# A helical minibinder against carboxy-S-adenosyl-L-methionine synthase

The binder covered a surface of bacterial carboxy-S-adenosyl-L-methionine synthase built around one helix, with exposed leucines flanked by charged side chains and neighbouring loops. All structures and binding outcomes here were computed, and none was tested at the bench.

Target sequence: MSDFNFGKETAAVFDDMLERSVPFYKELQRMMCEIAVDFAVDGTNIYDLGCSTGITLSNICDAVTTAAKMDVKYIGIDYSQNMLDKCGERFAENKLTKDYSLICADLNNGVNITNASVVVMNLTLQFVRPLHREQVIKSIFNGLNANGCLILLEKVLGNNSDFNRMFIKYYYEMKKKNGYTELEIAQKREALENILVPYRLDENKALLKKSGFVHYDTFFKWYNFCGVVALKSS

Starting binder, 80 residues: GDEAKDAAITREHPGITDPEVRRLVRAALFVILNGSGEEALDELEDLADEILDAGKAAGQIKSMNQVIDILADVADALRQ

A model of the two together, with the target as the first chain:
Amino acid sequence: MSDFNFGKETAAVFDDMLERSVPFYKELQRMMCEIAVDFAVDGTNIYDLGCSTGITLSNICDAVTTAAKMDVKYIGIDYSQNMLDKCGERFAENKLTKDYSLICADLNNGVNITNASVVVMNLTLQFVRPLHREQVIKSIFNGLNANGCLILLEKVLGNNSDFNRMFIKYYYEMKKKNGYTELEIAQKREALENILVPYRLDENKALLKKSGFVHYDTFFKWYNFCGVVALKSS
Amino acid sequence: GDEAKDAAITREHPGITDPEVRRLVRAALFVILNGSGEEALDELEDLADEILDAGKAAGQIKSMNQVIDILADVADALRQ
Repeated sequence: MSDFNFGKETAAVFDDMLERSVPFYKELQRMMCEIAVDFAVDGTNIYDLGCSTGITLSNICDAVTTAAKMDVKYIGIDYSQNMLDKCGERFAENKLTKDYSLICADLNNGVNITNASVVVMNLTLQFVRPLHREQVIKSIFNGLNANGCLILLEKVLGNNSDFNRMFIKYYYEMKKKNGYTELEIAQKREALENILVPYRLDENKALLKKSGFVHYDTFFKWYNFCGVVALKSS
Repeated sequence: GDEAKDAAITREHPGITDPEVRRLVRAALFVILNGSGEEALDELEDLADEILDAGKAAGQIKSMNQVIDILADVADALRQ
């Protein structure tokens, strides 16, 4: 779940803000699709937890469909029905598949995952309350089929507060370079969000290990952003 | 608990001695360590304003950047 609220912003404004606020956004989307294509299995589900307007889920659907004929069901879960309505419109407009399902649910209340070859959490886990994060990751692990994967992209804290301050400074400079105004960067709120919400990378890895994942690796690292892929071994 | 938070405040920012400032910092640390979503951000933003006001009144904090640094340093110490 992102910091942006539909009560404050439209879905189109949210998509634009996401694209301008995530480092190497298009490359990250390409990399997540590349991983998903390698792990997708005929007759299984692909989940996007915190799917928002469905950019990632639809990109994965397009990539998997282009790569091979497969019967895969695409399941998007998001707290916001407005986001899910936009996600449904995206699937209808993009001529991809009718085999998808959108579920309005709060991950803090738990999640039911079954028969999954791929699960994605793209900038979502950091908004699950800390005491619920282990349960969510365990549900993902249990719901993944053998040899399935979790693709986890999150903001991360630097290893200490000095590094974190430095990485956040560089992040703000990137946002300015990408056309964010000083008003859009709401510096007090953004700074507090970057302290409140993320875990360190080693804390996220510890959650993966506690939940049963044995093999996980970083596929992307940019200052305060990190992508990790985790395997459910047979 | 509050003792761990107080110890961390003293260790990381020994100039923050005012009881009201310390109480507000502890409240903010609780939100940082346990909260999520927009409601937690709203609460933390309000607490940060209160910390700044109380810190200025005590002569111990001069800017919002200092509030943010205090919270970041102490939260980091507590998460270690």

The binder's helix 3 lay against target L192 and L196 and formed salt bridges with K188 and R189. The loop before it reached target F127 and R129, while helix 4 met S161, R165 and E203. Every mutation below was in the binder, and each variant was compared with the baseline, the best design up to that point.

## Helix 3 and the target's central helix

The G37L variant was predicted to bind about as well as the baseline. Glycine, at the start of helix 3, had only grazed target F127, whereas leucine nestled against S2, Q126, F127, E193 and V197 and made a backbone hydrogen bond with Q126. Binder L44 and A48 lost their hold on target L196 and L192, perhaps offsetting the gain. The baseline stayed.

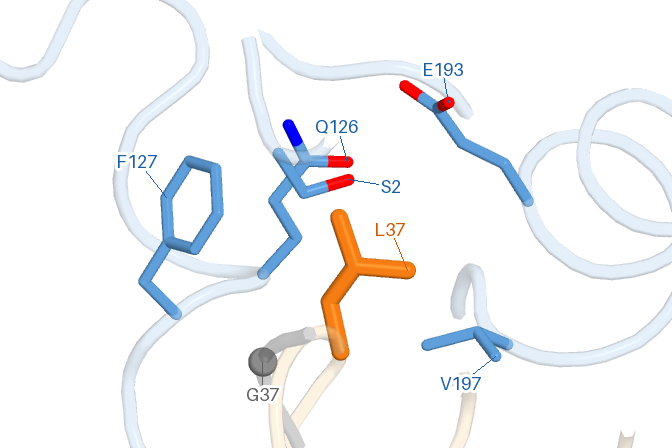
G37L near target Q126, F127, E193 and V197, with the old side chain in gray, the new one in orange and target residues in blue. These views use one predicted model apiece and draw its polar contacts as dashes; the text follows the consensus of the predictions, so the two can differ.

The L41A variant's affinity was estimated to be lower than the baseline's. Leucine had rested against target R189, L192 and E193, and with alanine the binder could not be placed reliably. A methyl group was probably too small to fill that space.

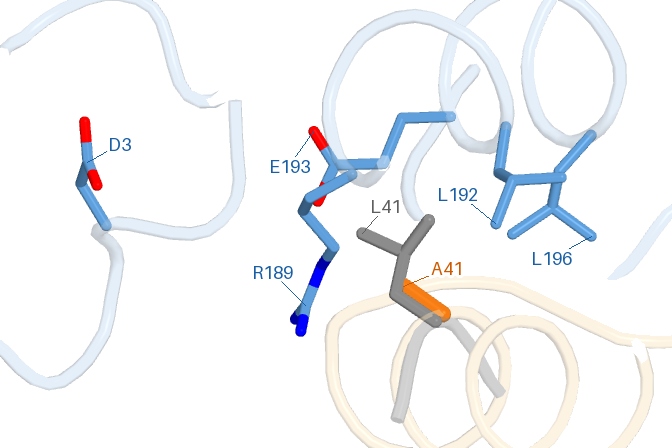
L41A with target R189, L192, E193 and L196.

## Helix 4 and the edges of the site

By the model's reckoning, R79E was a weaker binder than the baseline. Near the end of helix 4, arginine had leaned on target Y199 and paired with E203, despite the like charge of R200 nearby. The variant's placement was uncertain, but glutamate would plausibly turn that salt bridge into a repulsion.

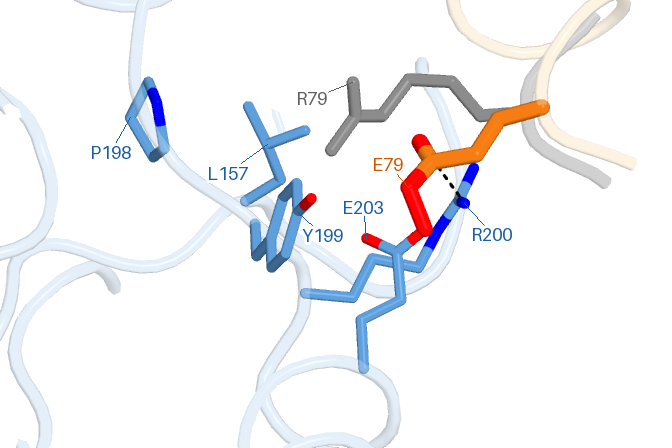
R79E with target Y199, R200 and E203.

The M64F variant was expected to bind much as the baseline did. The ring kept methionine's contact with target K188 and reached L192, as did binder I68, while binder E45 lost its packing against K188. This looked like an even trade, and it was not kept.

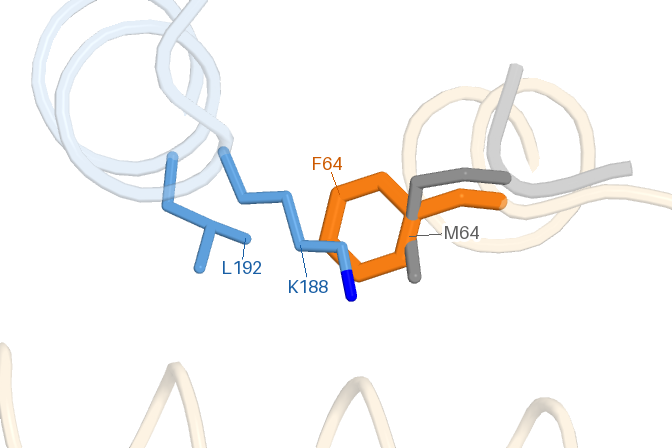
M64F with target K188 and L192.

For E38Q+A58V+M64E+D73Q, estimated affinity fell below the baseline's. Binder E38 had hydrogen-bonded to target N5, M64 had lain against K188, and D73 had engaged S161 and R165; A58 had no steady partner. No dependable complex emerged. Neutralizing D73 would remove a salt bridge, but the mutations could not be judged separately.

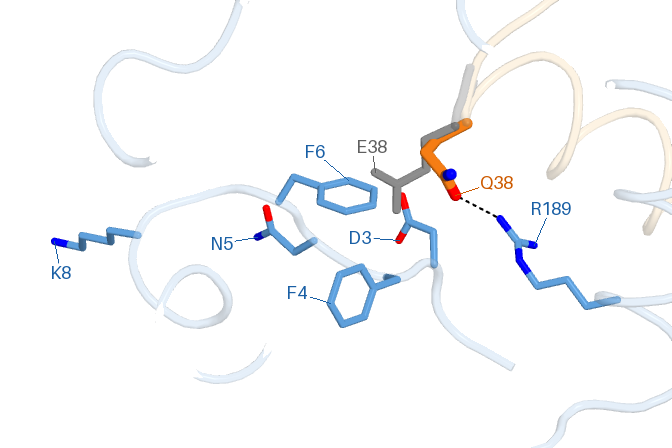
E38Q with target residues including N5 and R189.

The model rated S36E a weaker binder than the baseline. This loop serine had hydrogen-bonded to the backbone of target F127 and sat against R129. Glutamate left the docking unresolved. Although it might seem a natural partner for arginine, it is longer than serine and cannot donate the same hydrogen bond.

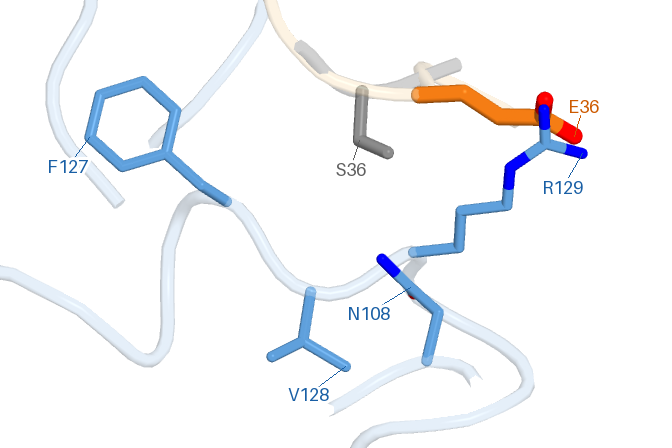
S36E, laid onto the earlier design's pose, with target F127, V128 and R129.

The D73W variant was predicted to bind worse. Aspartate on helix 4 had made a hydrogen bond with target S161 and a salt bridge with R165. Tryptophan gave no trustworthy arrangement, presumably because a bulky, uncharged ring suited this polar patch poorly.

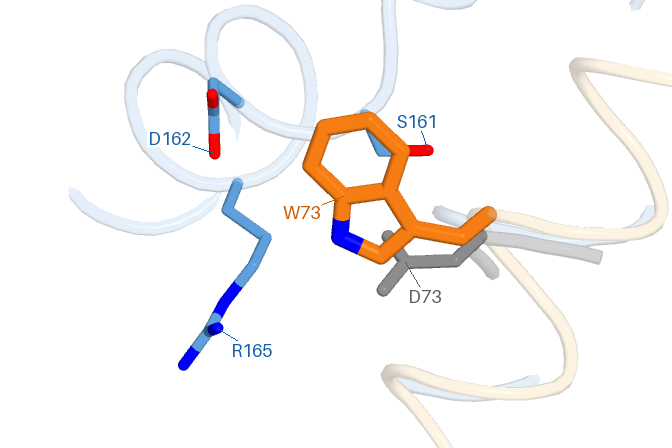
D73W with target S161, D162 and R165.

## The loop and its flanking helices

The N34L variant's affinity was estimated to be close to the baseline's. The loop asparagine had brushed target R129 and P130, and leucine brushed only P130, while binder L44 slipped off target L196. The position seemed too peripheral for a hydrophobic side chain to help, and the starting design remained the baseline.

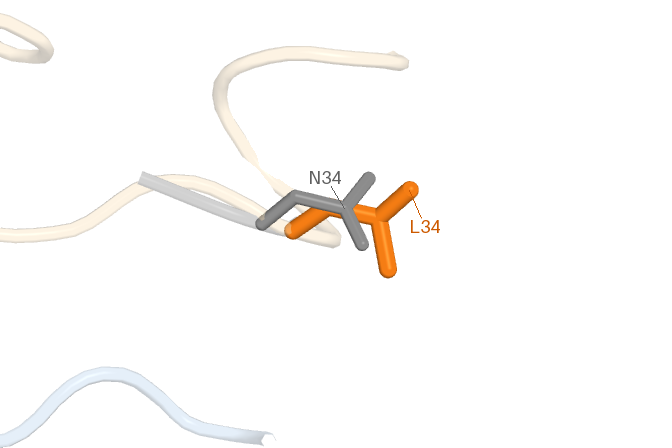
N34L, with no target residue close enough to be drawn.

By the model's reckoning, A27E+L29H+G37L+K56E was a far stronger binder, and it became the baseline. L37 settled against target F127 and V197, and H29 on helix 2 just reached L196. Positions 27 and 56 had no steady contact before or after. Elsewhere, binder E38 gained a backbone hydrogen bond to target R189 and binder R79 met L157 and R200, while binder L44 and E45 lost packing against L192. Since G37L alone had changed little, the gain presumably needed at least one of the other mutations.

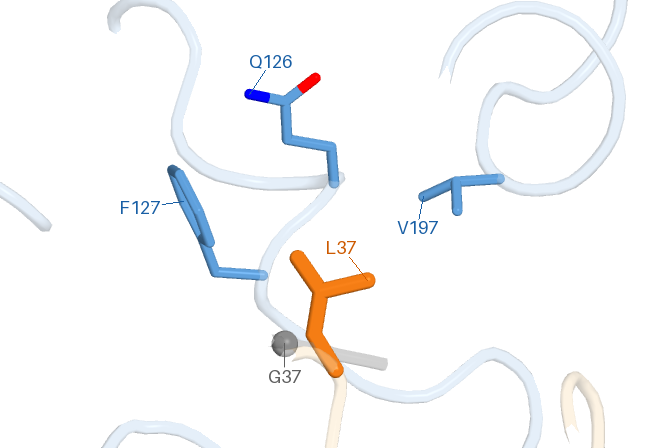
G37L with target Q126, F127 and V197.

The N65K variant was predicted to bind better and was carried forward. Neither side chain at this helix 4 position touched the target steadily. A backbone hydrogen bond appeared between binder G35 and target R129, but local contacts did not explain the improvement.

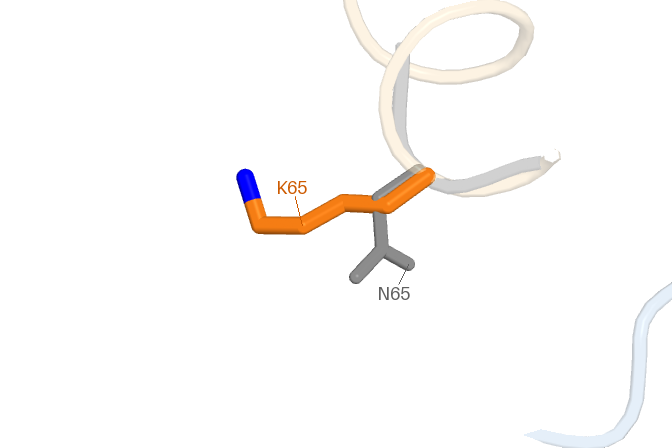
N65K, with no target residue near enough to be shown.

## Across helices 3 and 4

Estimated affinity for L37G+D73E+V74L+D76R was far below the baseline's. Binder L37 had covered target F127, R129 and V197, D73 had bonded to S161 and R165, and D76 had rested against N160 and S161; V74 had no steady contact. The variant could not be docked convincingly. Stripping the leucine, lengthening an acid and reversing a charge could each have contributed.

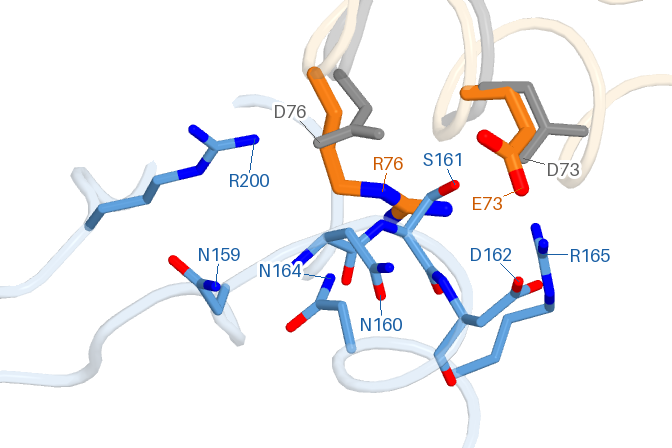
D76R and D73E, laid onto the earlier design's pose, with target N160, S161, R165 and R200.

The model judged L44V a stronger binder, and it became the baseline. Leucine on helix 3 had touched target L196, whereas valine sat against L192. The shorter side chain may have let the helices fit more snugly while keeping the contact hydrophobic.

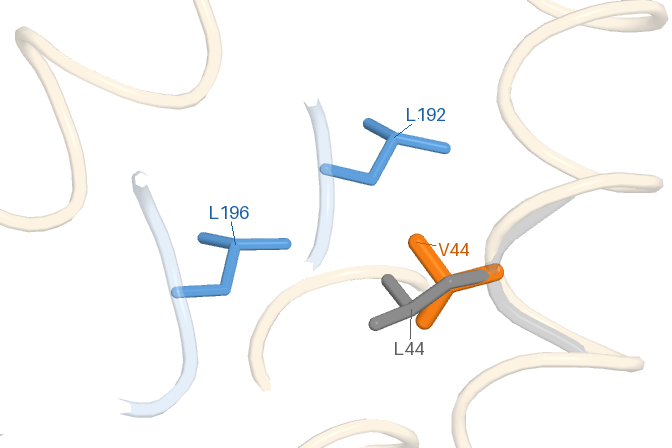
L44V with target L192 and L196.

The L41W variant was predicted to bind far worse. Leucine had by now been resting against target E193, and tryptophan spread over R189, L192, E193, L196 and V197. However, binder I32 lost a backbone hydrogen bond to target R129, and binder E38 lost both its backbone hydrogen bond and its salt bridge to R189. The ring may have wedged the partners apart; with the alanine result, this suggested a site sized for leucine.

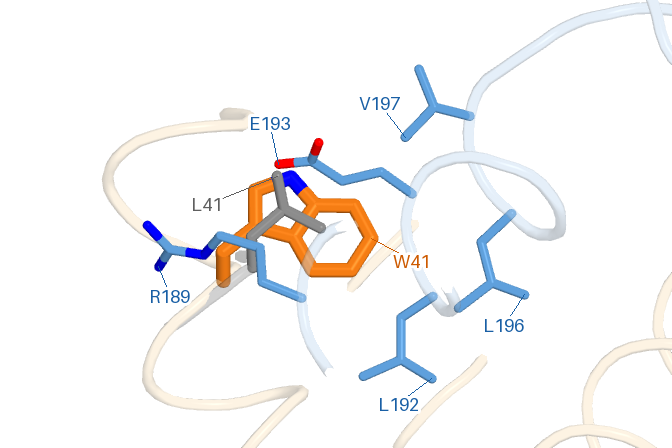
L41W with target R189, L192, E193, L196 and V197.

The affinity of L37G+E38Q+V44L+D73E was estimated to be far lower than the baseline's, and its binding mode was unclear. It removed the leucine covering target F127 and V197, neutralized the glutamate paired with R189, undid the valine against L192 and lengthened the acid facing R165. No single mutation could be blamed.

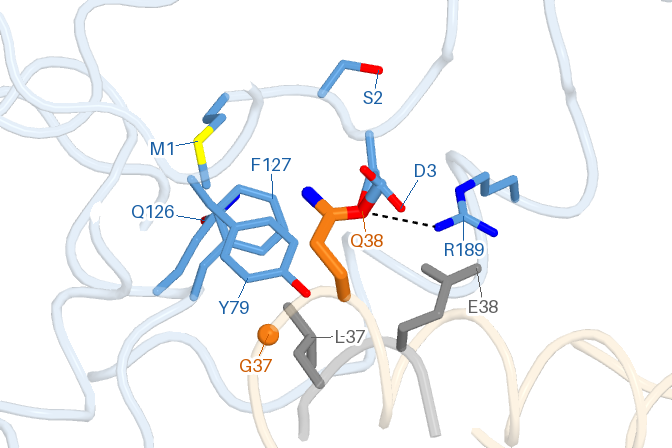
E38Q and L37G with target residues including Q126, F127 and R189.

By the model's reckoning, A75M was a far weaker binder. Alanine on helix 4 had lightly touched target I195 and L196. Methionine pressed against L196, but binder A48 lost contact with target L192, suggesting that the extra bulk disturbed the seating of helix 3.

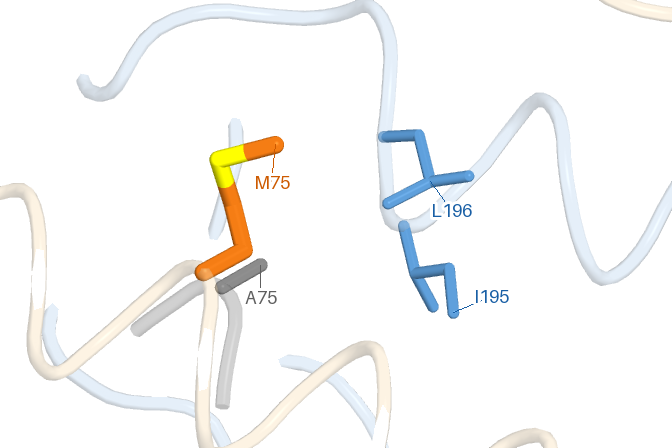
A75M with target I195 and L196.

The L37D variant was predicted to bind far worse. Aspartate still touched target F127 and hydrogen-bonded to its backbone, but it gave up leucine's contacts with R129 and V197, and binder I32 lost its backbone bond to R129. The new hydrogen bond probably could not repay the cost of placing a charge against a largely hydrophobic patch.

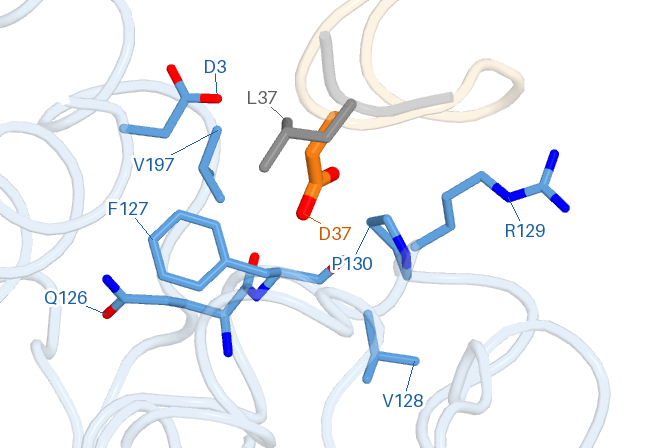
L37D with target F127, R129 and V197.

## The whole interface

The best design carried A27E+L29H+G37L+L44V+K56E+N65K. It was predicted to bind far better than the starting design, with a confidently modelled interface.

Final binder: GDEAKDAAITREHPGITDPEVRRLVREAHFVILNGSLEEALDEVEDLADEILDAGEAAGQIKSMKQVIDILADVADALRQ

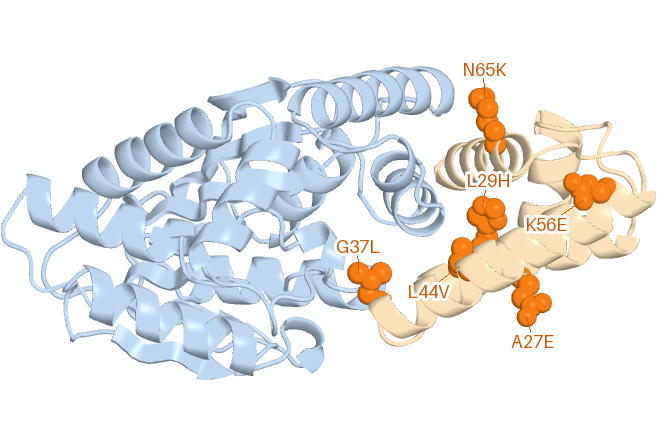
The final complex, with the target in pale blue, the binder in pale orange and side chains that differ from the start as orange spheres.

The predictions favored hydrophobic side chains of modest size at the centre: binder L41 against target E193, V44 against L192, and a small A75 beside I195 and L196. In the improved background they also favored L37 over aspartate against target F127 and V197.

Around this core, the modelled interface paired binder E38, D42, E45 and D49 with target R189 or K188, and binder D69 and D73 with R165, although only D73 was changed on its own. The predictions also preferred serine to glutamate at binder position 36, and arginine at 79 opposite target E203. They argued against shrinking L41, adding bulk at 41, 73 or 75, and putting acids at 36, 37 or 79. Extra contacts offered no predicted benefit when established ones were lost in exchange.